# Side-chain chemistry at a nanobody interface with a DUF2116 protein

A surface that mixes aromatic rings with charges of both signs poses a chemical problem: a binder must cover the nonpolar groups without stranding polar ones away from water. The site studied here, on a DUF2116 family Zn-ribbon domain-containing protein from Bacteroidota, was such a surface, with aromatic and basic strands bordered by acidic loops. All structures and binding outcomes were computed predictions, and none came from an assay.

Target sequence: MKCLQCEKETFGRSDKKFCSPECRNEYNNERYRREQKAVIDINKTLKKNRMILKRLNPEGKIVVPSEILLKAGFDLEYFTNIYTTKNGREYRFCYDYGYYYDDEKDSYLLVKKFEEDN

Starting nanobody sequence: EVQLVESGGGVVQPGGSLRLSCAASGFTFSRYATYWYRQAAGIERELIASISGGGITKYVKSVKGRFTISRDNSENTMYLQMNSLRAEDTGLYYCAKDFFVSRRGPLPNDDDIDYWGQGTLVTVSS

Co-folded model of the target and the binder:
Amino acid sequence: MKCLQCEKETFGRSDKKFCSPECRNEYNNERYRREQKAVIDINKTLKKNRMILKRLNPEGKIVVPSEILLKAGFDLEYFTNIYTTKNGREYRFCYDYGYYYDDEKDSYLLVKKFEEDN
Amino acid sequence: EVQLVESGGGVVQPGGSLRLSCAASGFTFSRYATYWYRQAAGIERELIASISGGGITKYVKSVKGRFTISRDNSENTMYLQMNSLRAEDTGLYYCAKDFFVSRRGPLPNDDDIDYWGQGTLVTVSS
């Protein structure tokens, strides 16, 4: 029977999956990293999106042409949440920085949500 | 709770002046843009002036040169000085708070308001 980690022959019981505790630990660590990769990669994209929004919006509210946001490498498919205003406008947020597409002007309204003094 | 309380409305003759105040509480006033809106009878509210948290102002064409918006962050108060008043300036004047932070820079015309005051009535009549 082959070790699940190193593929060397295992000895002993027929149900033995690893040749050593070290191989079992490495196999479990690699499995954990694979299972977490999607979360890690998505969060990297979200953090990059937030950095782009922050860089383009130092004042807290600004309108930018859509090409400026897209050329900065912003990924429109990744956001953390949607906020709908009382007037029905839907902002998408990457954490505390948000954006809204104005199709009449082909531009984005960039906004900043203040972290409360709570 | 967030509160915005307008005051200073009244009756004034054409060509006269009036100063409105908006006392704010319940939020970090200096972080947010605030606005003056007005509503004449039978008409939707219209934005007339805005001021960012750091004091950058913007006006609509009909009041530019006649009205001055200002703020005192130490007193948590926004003001509207209205000069050369006309009959068409008659209406309820509301102060309003932007939902989003805006400390500096030009403000967009299209704002997201999360809180309104009760309004103060301005009547311009001879």

Residues were numbered sequentially along each chain rather than by an antibody scheme. Each mutant was made from the running best and compared with it, and its swaps were carried forward only where stated.

## CDR3 and the target's strands

As far as predicted binding went, F100P was detrimental. Phe100, in the binder's CDR3, had rested against target Tyr91, Phe93, Val111 and Lys112, whereas the mutant could not be placed reliably. Proline probably covered too little of this largely nonpolar patch.

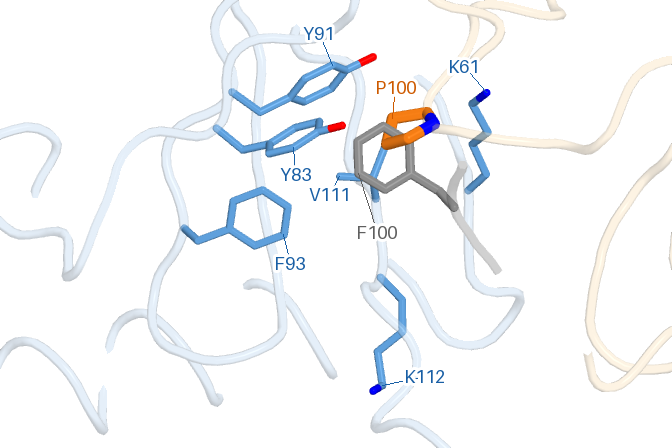
F100P laid onto the earlier pose, with the old side chain gray, the new one orange, and target residues including Tyr91, Phe93 and Val111 blue. Dashes in these pictures mark polar contacts in a single prediction; the discussion ignores those that don't recur across predictions.

Relative to the running best, F100L lowered the predicted affinity. This mutant also lacked a dependable pose. Since leucine is hydrophobic too, the patch may have required the size and flat face of a ring.

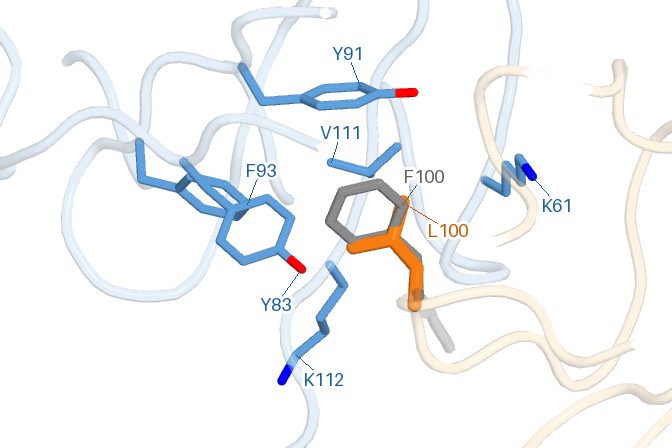
F100L with target Tyr91, Phe93, Val111 and Lys112.

The model indicated that F99R strengthened the interface, and this mutant became the running best. Binder Phe99 had lain against target Tyr83; arginine kept that contact and added a hydrogen bond, while binder Val101 gained contact with target Gly60. A long side chain with a polar tip plausibly suited both the ring and the hydroxyl of tyrosine.

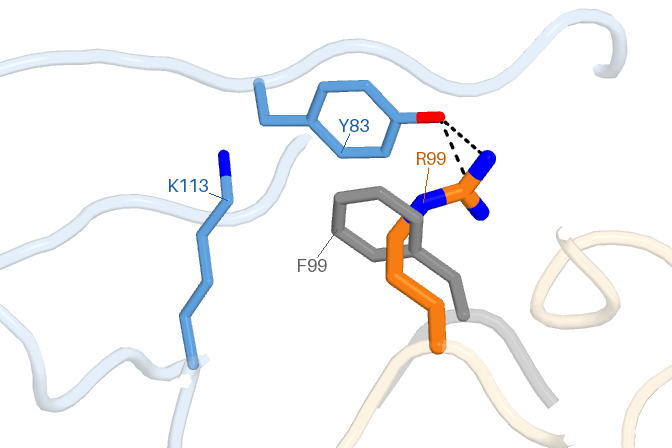
F99R with target Tyr83 and Lys113.

## CDR3 along the polar margins

Under D111L, predicted binding was far worse. Binder Asp111 had nestled against target Thr85 and Asn87, hydrogen-bonding to both. Leucine cannot form such side-chain bonds, which may explain why no trustworthy pose emerged.

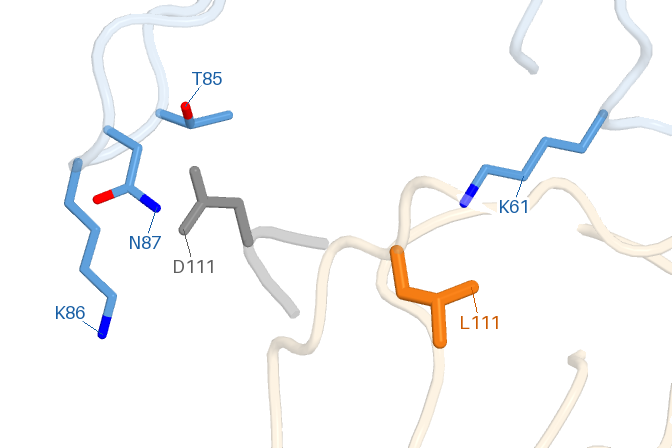
D111L laid onto the earlier pose, with target Lys61, Thr85, Lys86 and Asn87.

For modelled binding, R104P was strongly detrimental. Binder Arg104 had leaned on target Glu59, and the mutant's placement was uncertain. Proline restricts backbone rotation and may have excluded the shape that CDR3 needed.

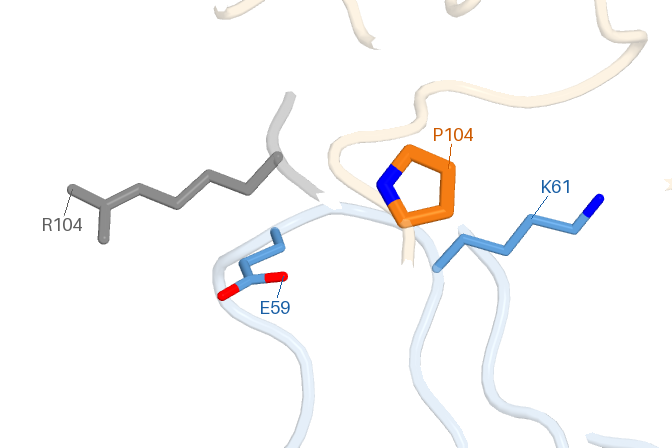
R104P laid onto the earlier pose, with target Glu59 and Lys61.

The swap D112N sharply lowered the computed affinity. Binder Asp112 had formed a salt bridge with target Lys61 and had both touched and hydrogen-bonded to target Tyr91. Asparagine, similar in size but neutral, gave no reliable pose, suggesting that the charge mattered.

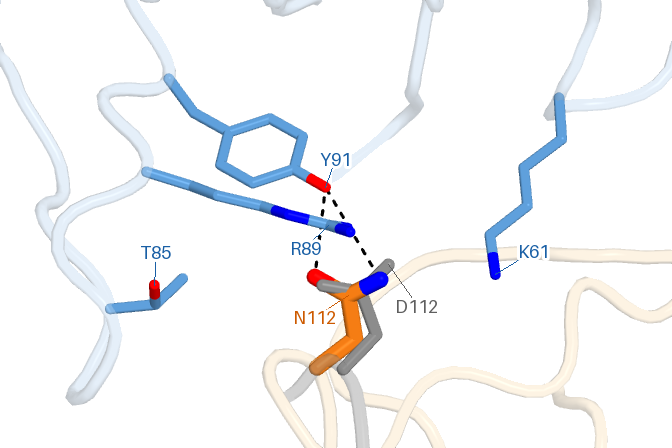
D112N with target Lys61, Thr85, Arg89 and Tyr91.

According to the model, D111N weakened the interface. The pose shifted, and binder Asn111 merely grazed target Lys61 instead of bonding to Thr85 and Asn87. Binder Leu107 also lost its hold on target Lys61 and Ile62. New contacts from binder Asp110 and Asp112 apparently did not compensate.

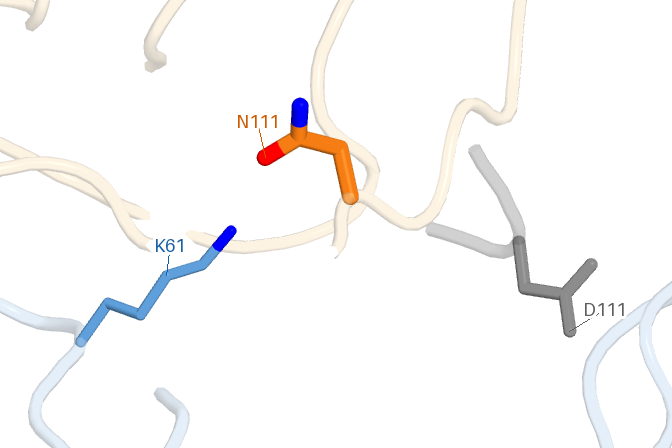
D111N with target Lys61, the old binder laid onto the new pose.

## CDR2 and CDR3 at the target's loops

Under G54R, predicted binding was far better, and the swap was carried forward. Gly54, in the binder's CDR2, had made no lasting contact, whereas arginine formed a salt bridge with target Glu59. Binder Arg31 also paired with target Asp117, and binder Phe100 and Val101 gained contacts with target Lys112 and Glu115, respectively. The long, positive side chain probably gave CDR2 an anchor of its own.

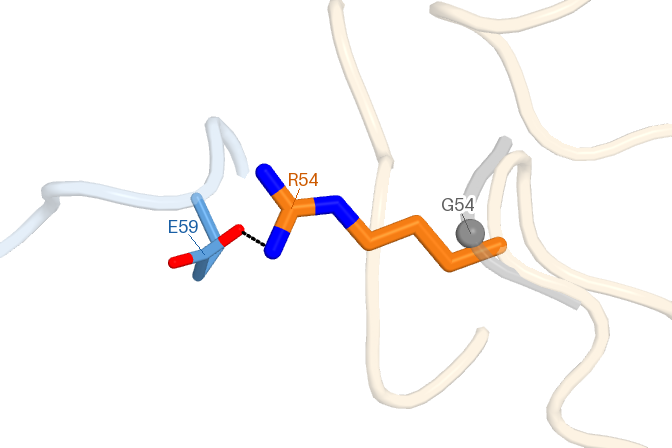
G54R with target Glu59.

In terms of expected binding, S102L was highly detrimental. Leucine touched target Lys61, as binder Ser102 had, but binder Arg31 lost its salt bridge to target Asp117 and binder Val101 parted from target Glu115. Added bulk within CDR3 may have disturbed how the loops were seated.

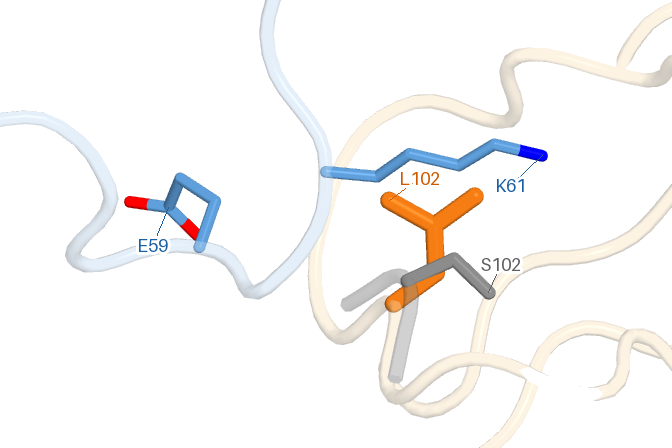
S102L with target Glu59 and Lys61.

Tried again with binder Arg54 present, D111N greatly lowered the predicted affinity. The bonds to target Thr85 and Asn87 gave way to no persistent contact, and binder Leu107 again released target Lys61 and Ile62, although binder Asp110 paired with target Arg89. The amide seemed a poor substitute for a carboxylate, which accepts hydrogen bonds at both oxygens.

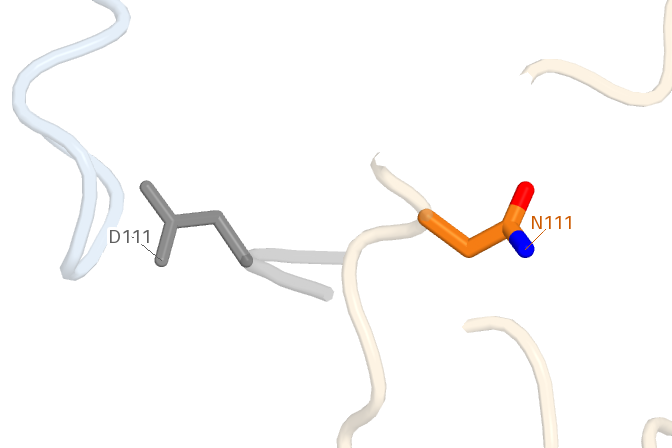
D111N, with the old binder laid onto the new pose.

In the model, R103S weakened the interface severely. Serine kept the backbone bond from binder Arg103 to target Glu59 and added further hydrogen bonds there. However, the salt bridge to target Glu115 disappeared, as did that between binder Arg31 and target Asp117. Local hydrogen bonds apparently could not replace charge pairing with this acidic stretch.

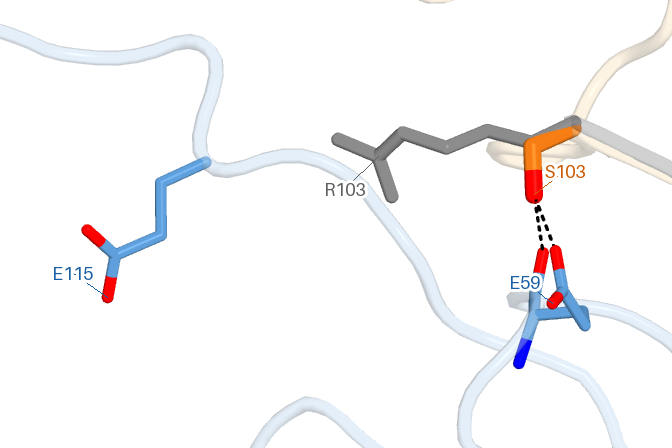
R103S with target Glu59 and Glu115.

With S102Y, computed binding was much worse. Binder Ser102 had fitted against target Lys61, but the tyrosine mutant could not be positioned with confidence. Together with the leucine result, this suggested little room for a large side chain.

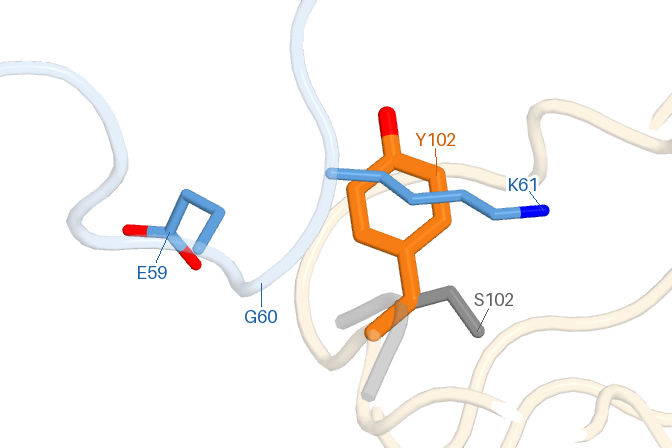
S102Y with target Glu59, Gly60 and Lys61.

## The flanks of CDR3 and the neighbouring loops

As far as predicted binding went, R104G and N109Q together were beneficial, and both entered the running best. Binder Gly104 gave up most of the arginine's contact with target Glu59. Binder Gln109 lay against target Arg89 and hydrogen-bonded to it, where the shorter asparagine had scarcely reached. Binder Arg54 also settled against target Glu59, and binder Leu107 against target Val63. Longer reach or a freer backbone could have helped, but neither swap was tested alone.

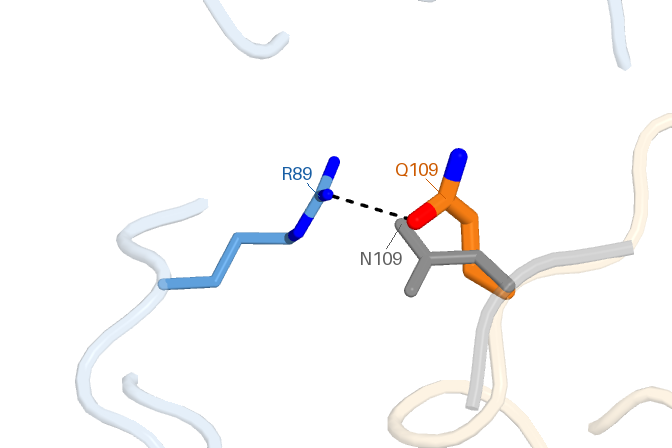
N109Q with target Arg89.

Relative to that design, G104A with L107D lowered the expected affinity steeply. Binder Ala104 restored contact with target Glu59. Binder Leu107, however, had covered target Lys61, Ile62 and Val63 and made a backbone hydrogen bond to Lys61, while aspartate only brushed that lysine. Placing a charge on this largely nonpolar strand surface was a plausible cause, although the swaps were not separated.

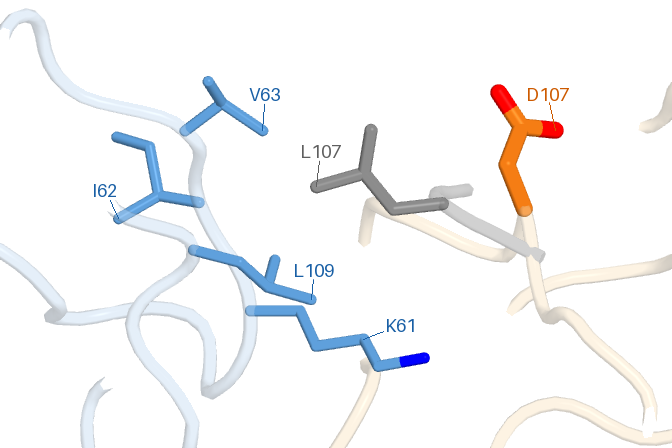
L107D with target Lys61, Ile62, Val63 and Leu109.

The model indicated that D111M greatly weakened the interface. In a shifted pose, binder Met111 lay against target Lys61 and Leu109, abandoning Thr85 and Asn87, and binder Arg31 lost contacts with target Glu115. New packing seemingly could not make up for the aspartate's hydrogen bonds.

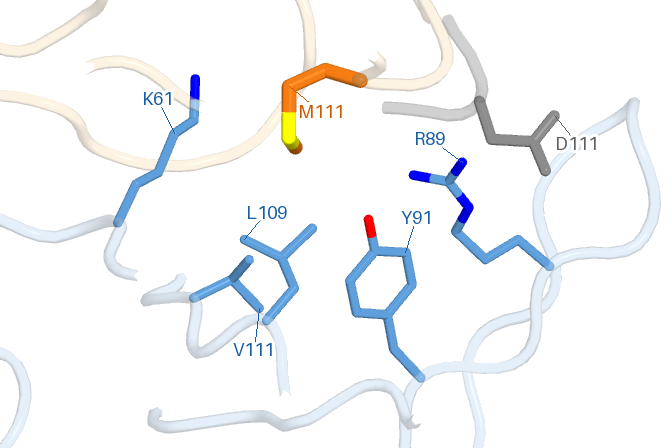
D111M with target residues including Lys61 and Leu109, the old binder laid onto the new pose.

Under R54S and D98S together, predicted binding was far worse. Binder Ser54 lost target Glu59, and binder Ser98 offered target Lys61 a hydrogen bond in place of a salt bridge. Binder Leu107 also came away from its strand contacts. Removing two charge pairs probably accounted for the decline, though their shares remained unknown.

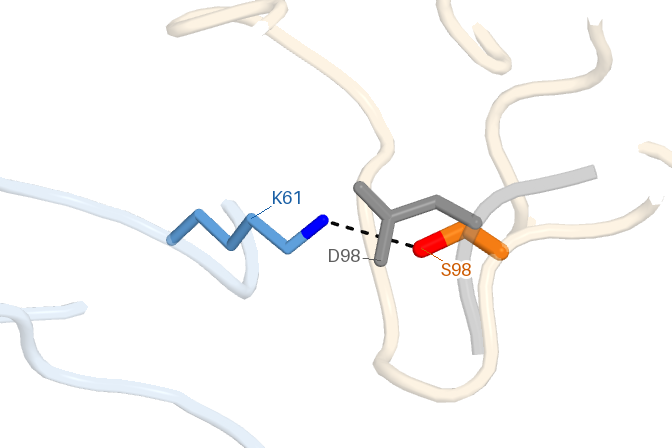
D98S with target Lys61.

For computed binding, Y32W was detrimental. Tyr32, in the binder's CDR1, had only skimmed target Lys113 and Phe114. Tryptophan pressed against Phe114, but binder Arg31 lost its hydrogen bond and salt bridge to target Glu115, and binder Arg54 lost packing against target Glu59. The larger ring may have gained contact at the expense of these residues.

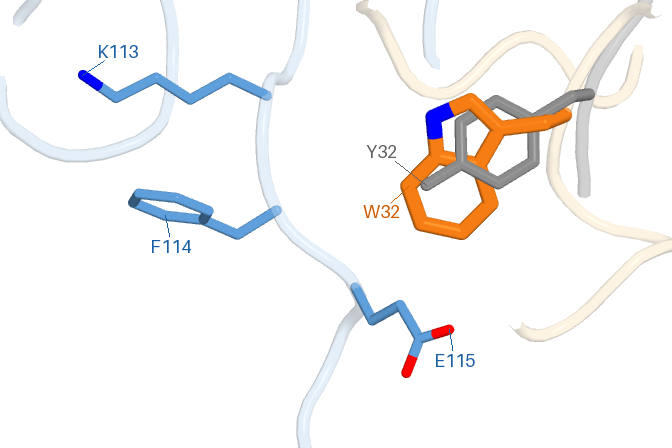
Y32W with target Lys113, Phe114 and Glu115.

## The interface as a whole

The best design overall carried G54R, F99R, R104G and N109Q. It was predicted to bind far better than the start, through a confidently modelled interface.

Final sequence: EVQLVESGGGVVQPGGSLRLSCAASGFTFSRYATYWYRQAAGIERELIASISGRGITKYVKSVKGRFTISRDNSENTMYLQMNSLRAEDTGLYYCAKDRFVSRGGPLPQDDDIDYWGQGTLVTVSS

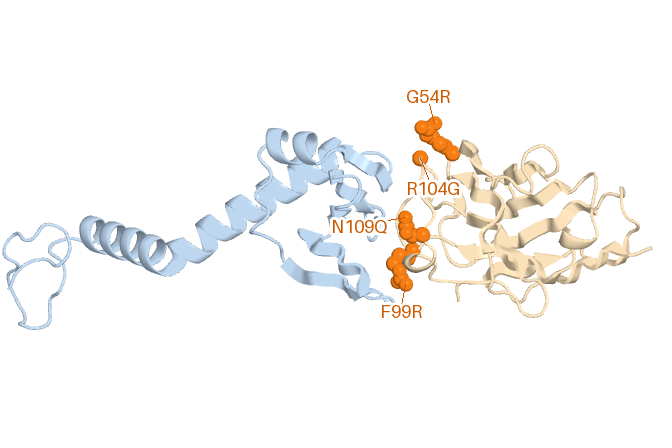
The final complex, with the target pale blue, the binder pale orange and the side chains that differ from the start as orange spheres.

The predictions favored nonpolar contacts surrounded by matched charges. On the binder, aromatic Phe100 covered the patch around target Tyr91 and Phe93, hydrophobic Leu107 lay along target Lys61 to Val63, and Val101, which was never varied, bonded backbone to backbone with target Lys61 and Lys112. Binder Asp98 and Asp112 paired with target Lys61, while binder Arg31, Arg54 and Arg103 met the target's acidic loops. Binder position 111 favored aspartate over every alternative tried against target Thr85 and Asn87. Long polar side chains at binder positions 99 and 109 reached target Tyr83 and Arg89, although Gln109 was introduced only alongside Gly104.

Within the binder, the predictions argued against bulk at 102, tryptophan at 32, proline at 104, loss of the ring at 100 and loss of charge at 103, 111 or 112. Less directly, the double mutants argued against an acid at 107 and serines at 54 and 98. A new local contact was generally a poor trade when it cost an established salt bridge or displaced the pose.